# Reading a nanobody interface on a CENP-V/GFA protein

A phenylalanine on one strand of the target sits among several greasy side chains of the starting nanobody. The target is a CENP-V/GFA domain-containing protein from Pseudomonadota. Every structure and binding effect described here is a computed prediction, and none has been measured.

Target sequence: MPDIKGSCRCGKVTYSSSADPVFAGVCHCTTCQKSTGSAFATVVAVPTASVTVTGTTKRFDDVGDSGNPTHRNFCPECGSTVTQSADVMEGITMIGVGTLSDPSWVKPAMQIYCDSALPWAKIAELQGFPKMPG

Starting nanobody: EVQLQASGGGLVQAGGSLRLSCAASGSFTLIFTMAWYRQSPGKERELVAKSFGVLKKYADSVKGRFTISNDAAKNTVDLQMNSLKPEDTAVYYCNAFVIYRRDGLFKPEMVWGQGTQVTVSS

Co-folded model of the target and the binder:
Amino acid sequence: MPDIKGSCRCGKVTYSSSADPVFAGVCHCTTCQKSTGSAFATVVAVPTASVTVTGTTKRFDDVGDSGNPTHRNFCPECGSTVTQSADVMEGITMIGVGTLSDPSWVKPAMQIYCDSALPWAKIAELQGFPKMPG
Amino acid sequence: EVQLQASGGGLVQAGGSLRLSCAASGSFTLIFTMAWYRQSPGKERELVAKSFGVLKKYADSVKGRFTISNDAAKNTVDLQMNSLKPEDTAVYYCNAFVIYRRDGLFKPEMVWGQGTQVTVSS
């Protein structure tokens, strides 16, 4: 079972989860591109009840490309987003894979918002959807 | 494996109401969406309403008359159908887009329930 723990860039905010992840995926939407400053976001999702966060975070409330309210919790000292949530996924906390102490076990199930993907950034052989799946 | 169980159909007079319910069960780690589709004889299956948490989408023909609601704790989706018309007569199917885990991998899958007949008499 993967060991779910990680931190912000400066180490002042840490987290752990007592549960296995319920999902891993890639999102190419423009909100994810801008909020990460990257070609796409890669996240793992765990039950919120399983997550323990230590340290002080600040929250930024946003709206994703689907119109879904989202919430980013970041370290105010270094700016790293540590955890995220979305109203459409109640009871689920999302973790950017780059903040994990060991992200080597992560295997995304799919990539979404491929219509917004940079041409060079689509992931070969990963099931993709133009926007939200379904 | 994931199963969807639909219930609540039946015969009703025009102007009446029905409530459909759909429950998901089985070995899934996450449900992204739940939806209701319908199919009249000789026609293609069409979306009626889709729920993605707080976000809802409706076919134009049912806006203002039908309401989709979900209960994430129970993994259910309901369709409240008011002001029913004979044109709403169809087999109604629930649908879910789920993630399950198999062989250590996350697998996305579109799952369909059994249909439930709704008949609206004039």

Numbering runs sequentially along each chain, with no antibody scheme. That phenylalanine, target F23, meets binder L30 and F32 from CDR1 and I99 and F106 from CDR3. The binder's CDR2 lies against the target loops around S66 and V88 and reaches the end of the chain at G134. Each variant makes swaps in the binder and is compared with the template, the best design so far.

## Variant 1

Q: Is L105F + F106M predicted to improve or spoil binding?

A: It is predicted to spoil it badly, and the binder cannot be placed reliably. In the template's CDR3, L105 rests on target K107, while F106 covers target P21 through A24 and A109. A flexible methionine may fill that patch less well than a flat ring, though either swap could be responsible.

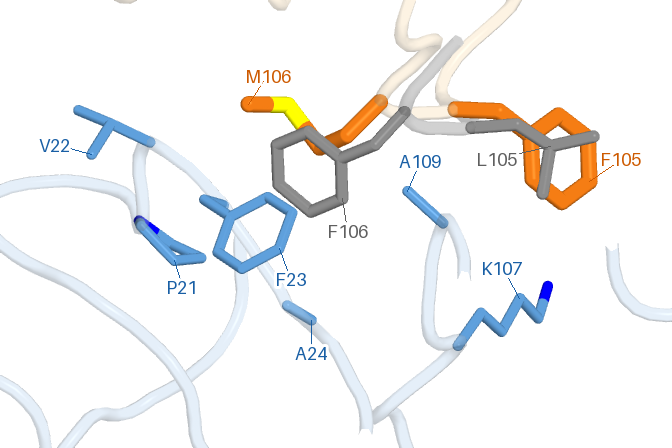
L105F + F106M laid onto the template's pose near target P21–A24, K107 and A109, with old side chains gray, new ones orange and target residues blue. Only one of the repeated predictions is pictured each time, with dashes for its possible hydrogen bonds; the description keeps to bonds found in a majority of the models.

## Variant 2

Q: How does V54T + L55K fare against the template?

A: It fares about equally in the prediction, and the template stays. In CDR2, position 54 moves from target D87 to E90. K55 trades leucine's contacts with target S66, G67, N68 and V88 for a hydrogen bond to the S66 backbone, so gains and losses may cancel. Binder R101 also reaches target M1.

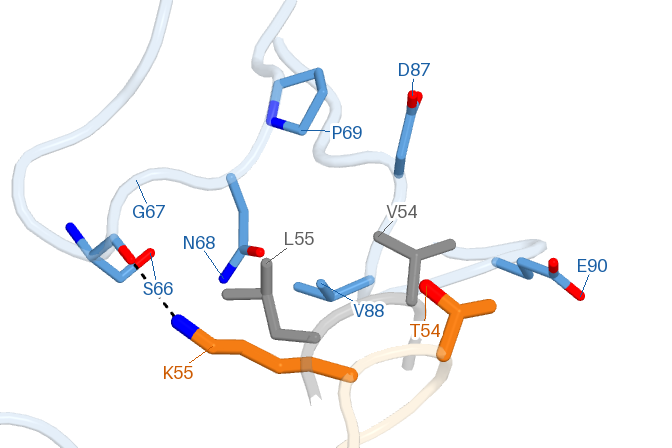
V54T + L55K beside target S66, N68, D87, V88 and E90.

## Variant 3

Q: Briefly: L105D + F106Q and binding?

A: Predicted to impair it, leaving no dependable pose. Aspartate might in principle pair with target K107, but glutamine puts a polar amide where a ring covered the nonpolar patch around target F23. That mismatch could outweigh any charge attraction.

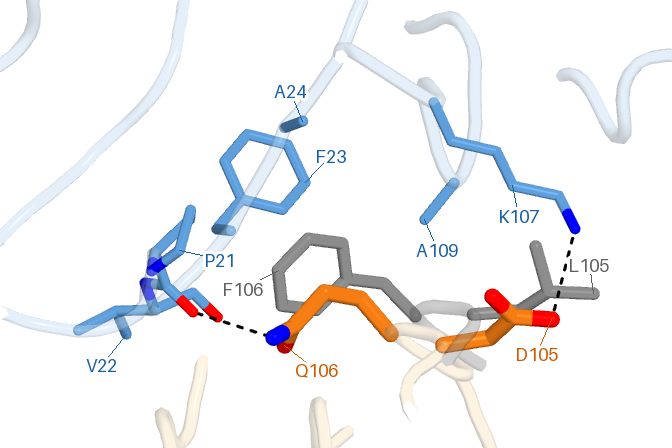
L105D + F106Q near target P21–A24, K107 and A109.

## Variant 4

Q: Does F97H + F106W tend to improve or spoil modelled binding?

A: It spoils it severely, and the modelled placement is uncertain. Binder F97, at the base of CDR3, lies against target M110, F129, P133 and G134, largely greasy surroundings for a more polar histidine. Tryptophan keeps position 106 aromatic but adds bulk. This pair alone cannot separate the two effects.

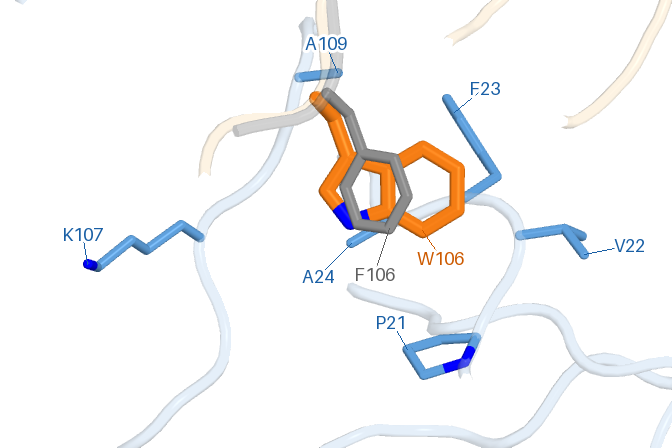
F106W laid onto the template's pose near target P21–A24, K107 and A109.

## Variant 5

Q: How does K50Y + F97G compare with the template?

A: It is predicted to fare worse, with no trustworthy pose. Tyrosine replaces the CDR2 lysine that hydrogen-bonds to the backbone of target G134, and glycine removes the ring beside target F129 and P133. Both swaps probably loosen the hold on the target's tail.

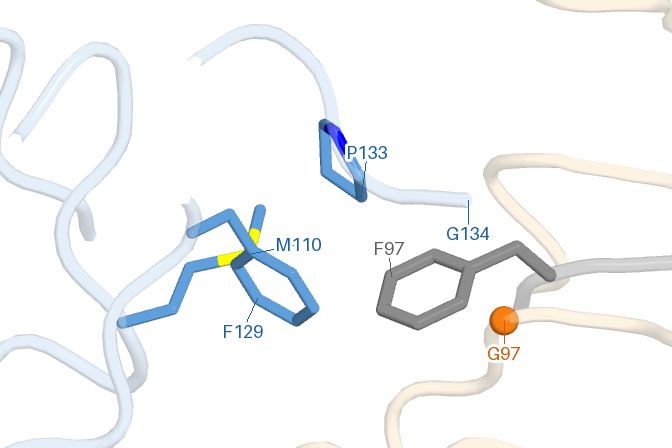
F97G near target M110, F129, P133 and G134.

## Variant 6

Q: Briefly: L30F + L105V and binding?

A: Predicted to improve it, so this becomes the template. F30 keeps leucine's contacts with target F23, M89 and I92 and adds V22, while V105 only grazes target K107. Elsewhere, binder F52 gains target M89 and binder L55 loses target V88. Fuller coverage of the hydrophobic surface by the ring is a plausible cause, although neither swap is tested alone.

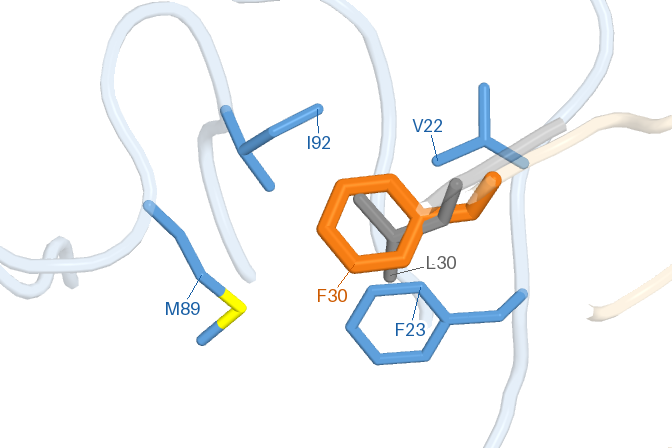
L30F among target V22, F23, M89 and I92.

## Variant 7

Q: Is F32W + F52N expected to improve or spoil binding?

A: It is expected to spoil it badly, and no reliable complex emerges. Binder F32 touches target F23, M110 and P133, and binder F52 lies against target V88, M89 and M132. Tryptophan could crowd the first site, or the small, polar asparagine could leave the second uncovered.

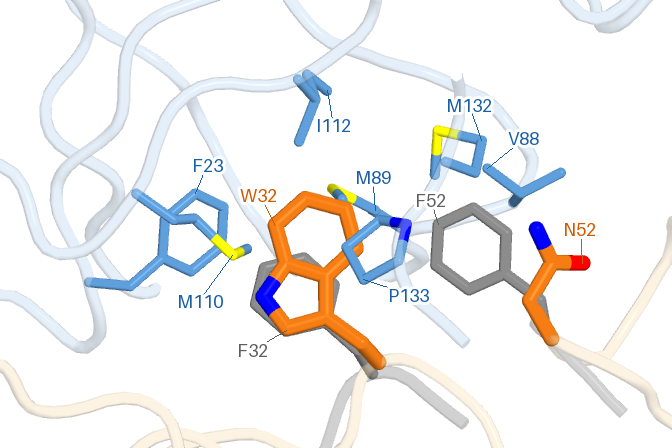
F32W + F52N near target F23, V88, M89, M110, M132 and P133.

## Variant 8

Q: How does F30M + V54L fare against the template?

A: It fares worse in the prediction. M30 still touches target F23 and M89 but gives up V22 and I92, which fits the idea that a ring covers this surface best. Position 54 shifts from target V88 to E90, a less natural partner for leucine, and binder F97 loses target G134.

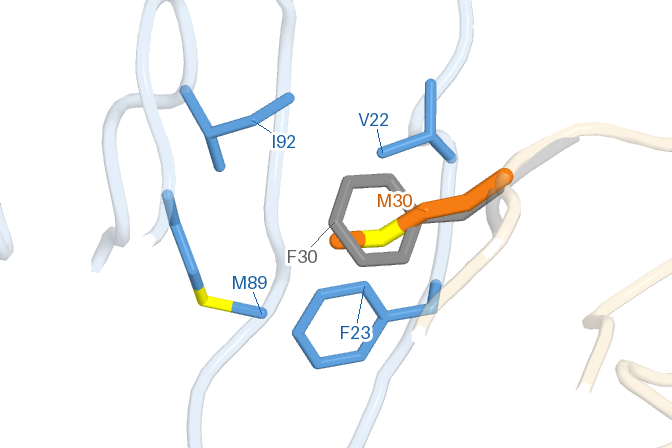
F30M among target V22, F23, M89 and I92.

## Variant 9

Q: Briefly: L55M + I99P and binding?

A: Predicted to impair it greatly, with the pose left unresolved. Binder L55 only brushes target N68 in this template, whereas binder I99 rests on target F23. Proline shortens that reach and constrains the CDR3 backbone, making it the likelier cause.

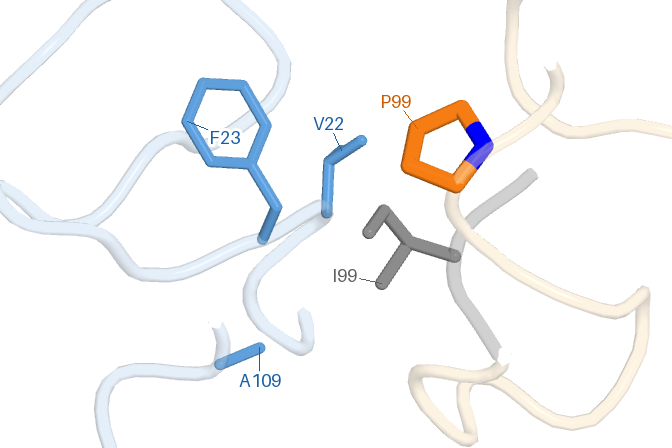
I99P near target V22, F23 and A109.

## Variant 10

Q: Does V105L + F106V tend to improve or spoil predicted binding?

A: It spoils it heavily, and the binder finds no settled position. V105L merely restores the starting leucine near target K107, so suspicion falls on F106V. Valine is hydrophobic but probably too short to span target P21 through A24 and A109.

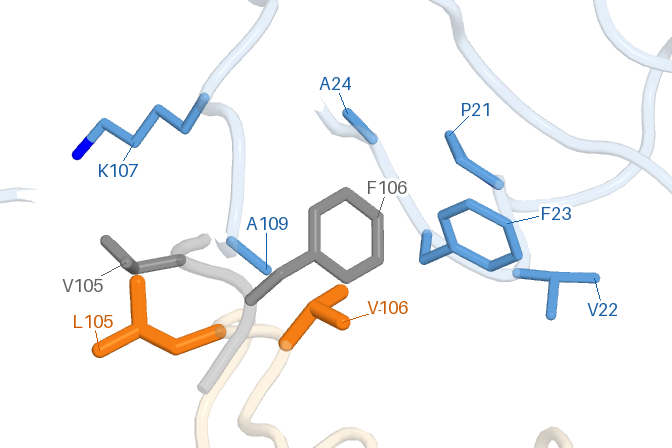
V105L + F106V near target P21–A24, K107 and A109.

## Variant 11

Q: How does F97R + I99V compare with the template?

A: It is predicted to fare far worse, without a credible pose. Arginine would put a charge among target M110, F129 and P133, and valine offers target F23 one carbon less than isoleucine. Either change could undermine the nonpolar face of CDR3.

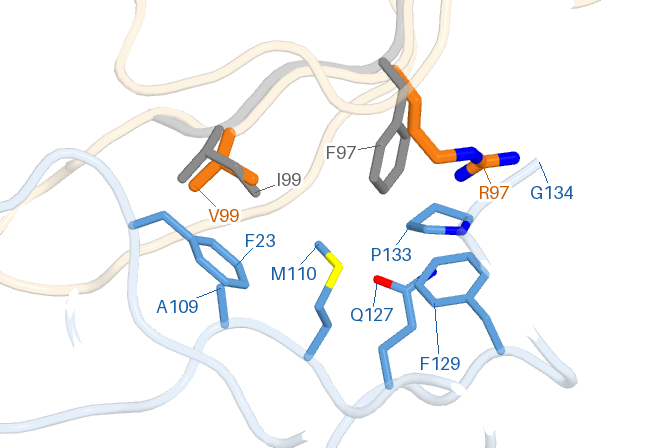
F97R + I99V near target F23, M110, F129, P133 and G134.

## Variant 12

Q: Briefly: F32W + F106W and binding?

A: Predicted to improve it, and both swaps join the template. W32 keeps target F23, M110 and P133 and adds M89 and M132. W106 keeps the phenylalanine's contacts, reaches target W105 and hydrogen-bonds to the backbone of target V22, something a phenyl ring cannot do. Binder L55 also regains target V88.

Each tryptophan appeared earlier in a much poorer variant. That points toward their partners, F97H and F52N, as the trouble, although the tryptophans may also depend on each other.

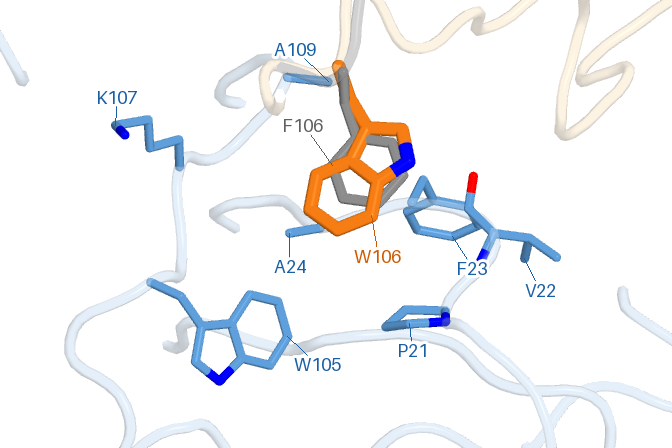
F106W beside target P21–A24, W105, K107 and A109.

## Variant 13

Q: On this template, is V54T + L55K predicted to improve or spoil binding?

A: It is predicted to improve it, and the pair is carried forward. T54 stays against target E90, as valine did, and its backbone now hydrogen-bonds to the backbone of target V88. K55 only skims target S66, N68 and V88, where leucine lay against the last two. The same swaps made little difference in variant 2, so the intervening changes may have seated CDR2 differently.

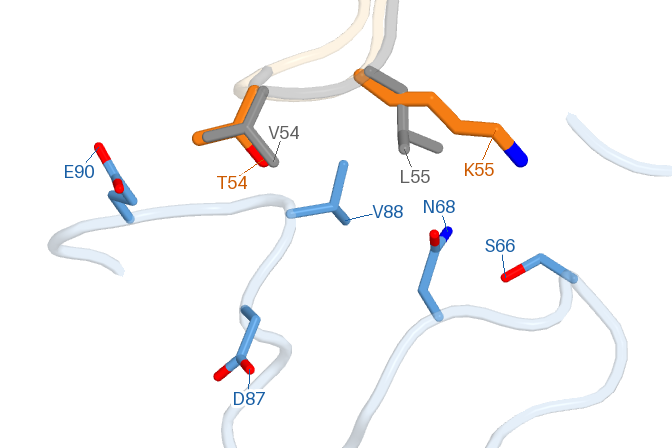
V54T + L55K beside target S66, N68, D87, V88 and E90.

## Variant 14

Q: How does F97Y + R101N fare against the template?

A: It fares far worse in the prediction, and the binder adopts a different pose. Y97 lies against target D20 and V22, away from phenylalanine's site by target M110, F129, P133 and G134. N101 loses arginine's faint contact with target M1 and finds no lasting partner. The original site may not accommodate a hydroxyl, but the shifted pose makes blame hard to assign.

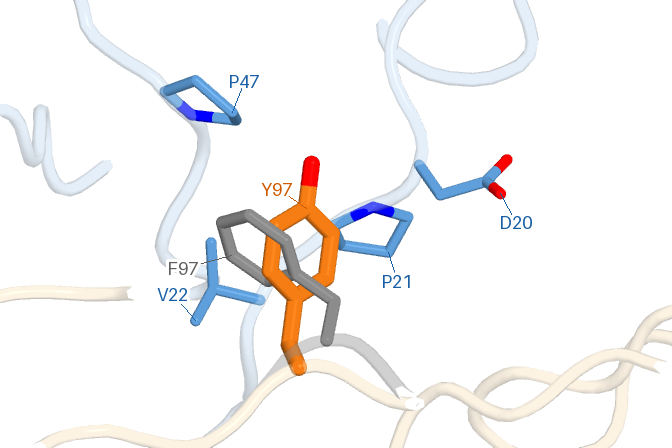
F97Y near target D20, P21, V22 and P47, with the old binder laid onto the new pose.

## Variant 15

Q: Briefly: R101S + K107A and binding?

A: Predicted to impair it sharply, with no convincing placement. Binder R101 only grazes target M1, and binder K107 only grazes target A109, so the contacts do not explain the loss. Loop shape or the removal of two positive charges might matter.

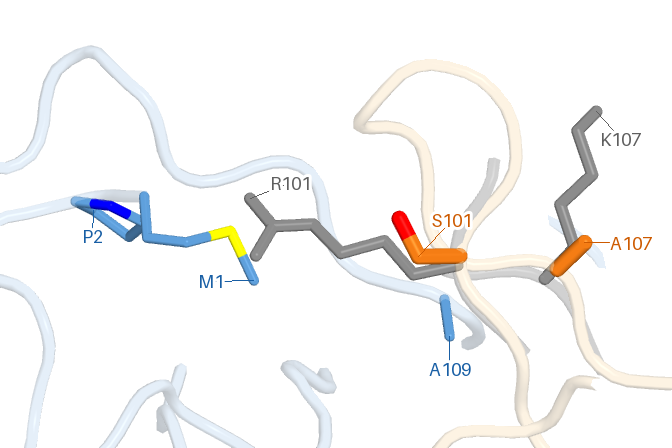
R101S + K107A laid onto the template's pose near target M1, P2 and A109.

## Variant 16

Q: Is K55H + I99V expected to improve or spoil binding?

A: It is expected to spoil it badly, and the pose becomes uncertain. Binder K55 has only light contact with target S66, N68 and V88, while I99V again shortens a side chain on target F23. Its recurrence from variant 11 makes it a suspect, though histidine is not cleared.

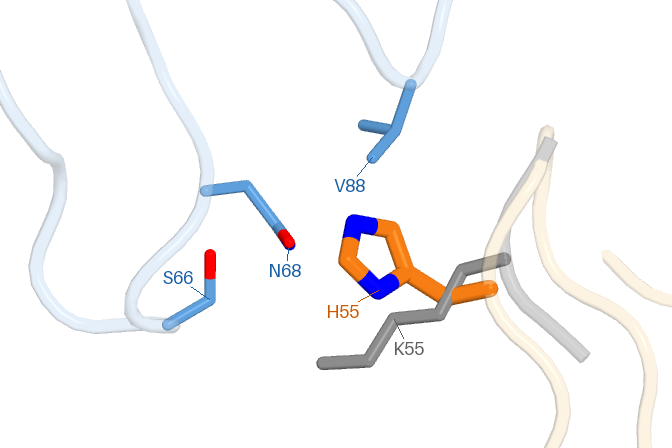
K55H near target S66, N68 and V88.

## Variant 17

Q: How does F52I + W106Y compare with the template?

A: It is predicted to fare worse, and the template stays. I52 loses target M89 and M132 and scarcely reaches V88. Y106 gives up target A24 and W105, picks up M1, and moves its hydrogen bond from the V22 backbone to that of P21. Binder I99 gains target M110 and binder R101 forms a salt bridge with target D20, but these apparently do not repay the lost nonpolar coverage.

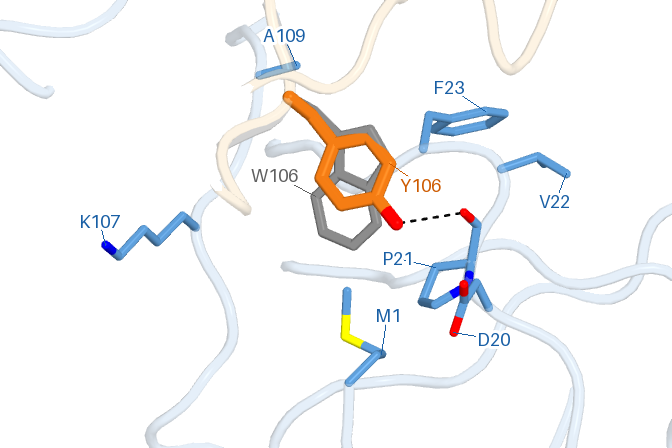
W106Y near target M1, D20, P21–F23, K107 and A109.

## What this target wants from a binder

The best design is variant 13, carrying L30F + F32W + V54T + L55K + L105V + F106W. It is predicted to bind far better than the start, with moderate confidence in its modelled interface.

Final nanobody: EVQLQASGGGLVQAGGSLRLSCAASGSFTFIWTMAWYRQSPGKERELVAKSFGTKKKYADSVKGRFTISNDAAKNTVDLQMNSLKPEDTAVYYCNAFVIYRRDGVWKPEMVWGQGTQVTVSS

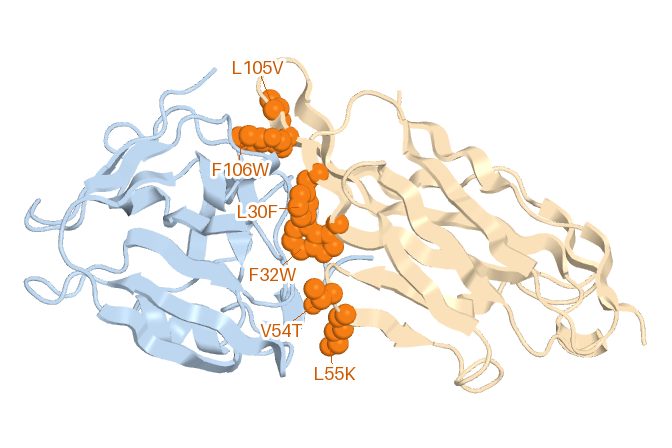
The final complex, with the target pale blue, the binder pale orange and side chains that differ from the start as orange spheres.

The predictions favor large nonpolar side chains around target F23: binder F30, W32, I99 and W106. The tryptophan at 106 also hydrogen-bonds to the backbone of target V22, as does the unchanged binder T29. They favor keeping binder F52 against target V88, M89 and M132, and binder F97 against target M110 and the tail, where binder K50 bonds to G134. Polar T54 and K55 suit the edge of the site, but help only on the later template with its larger rings.

The predictions argue against shrinking the side chains at binder positions 30, 52, 99 and 106, and against replacing F97, even with another aromatic. Binder R101 and K107 also seem best left alone despite their light contacts. Because swaps always come in pairs, each preference for a single position remains an inference.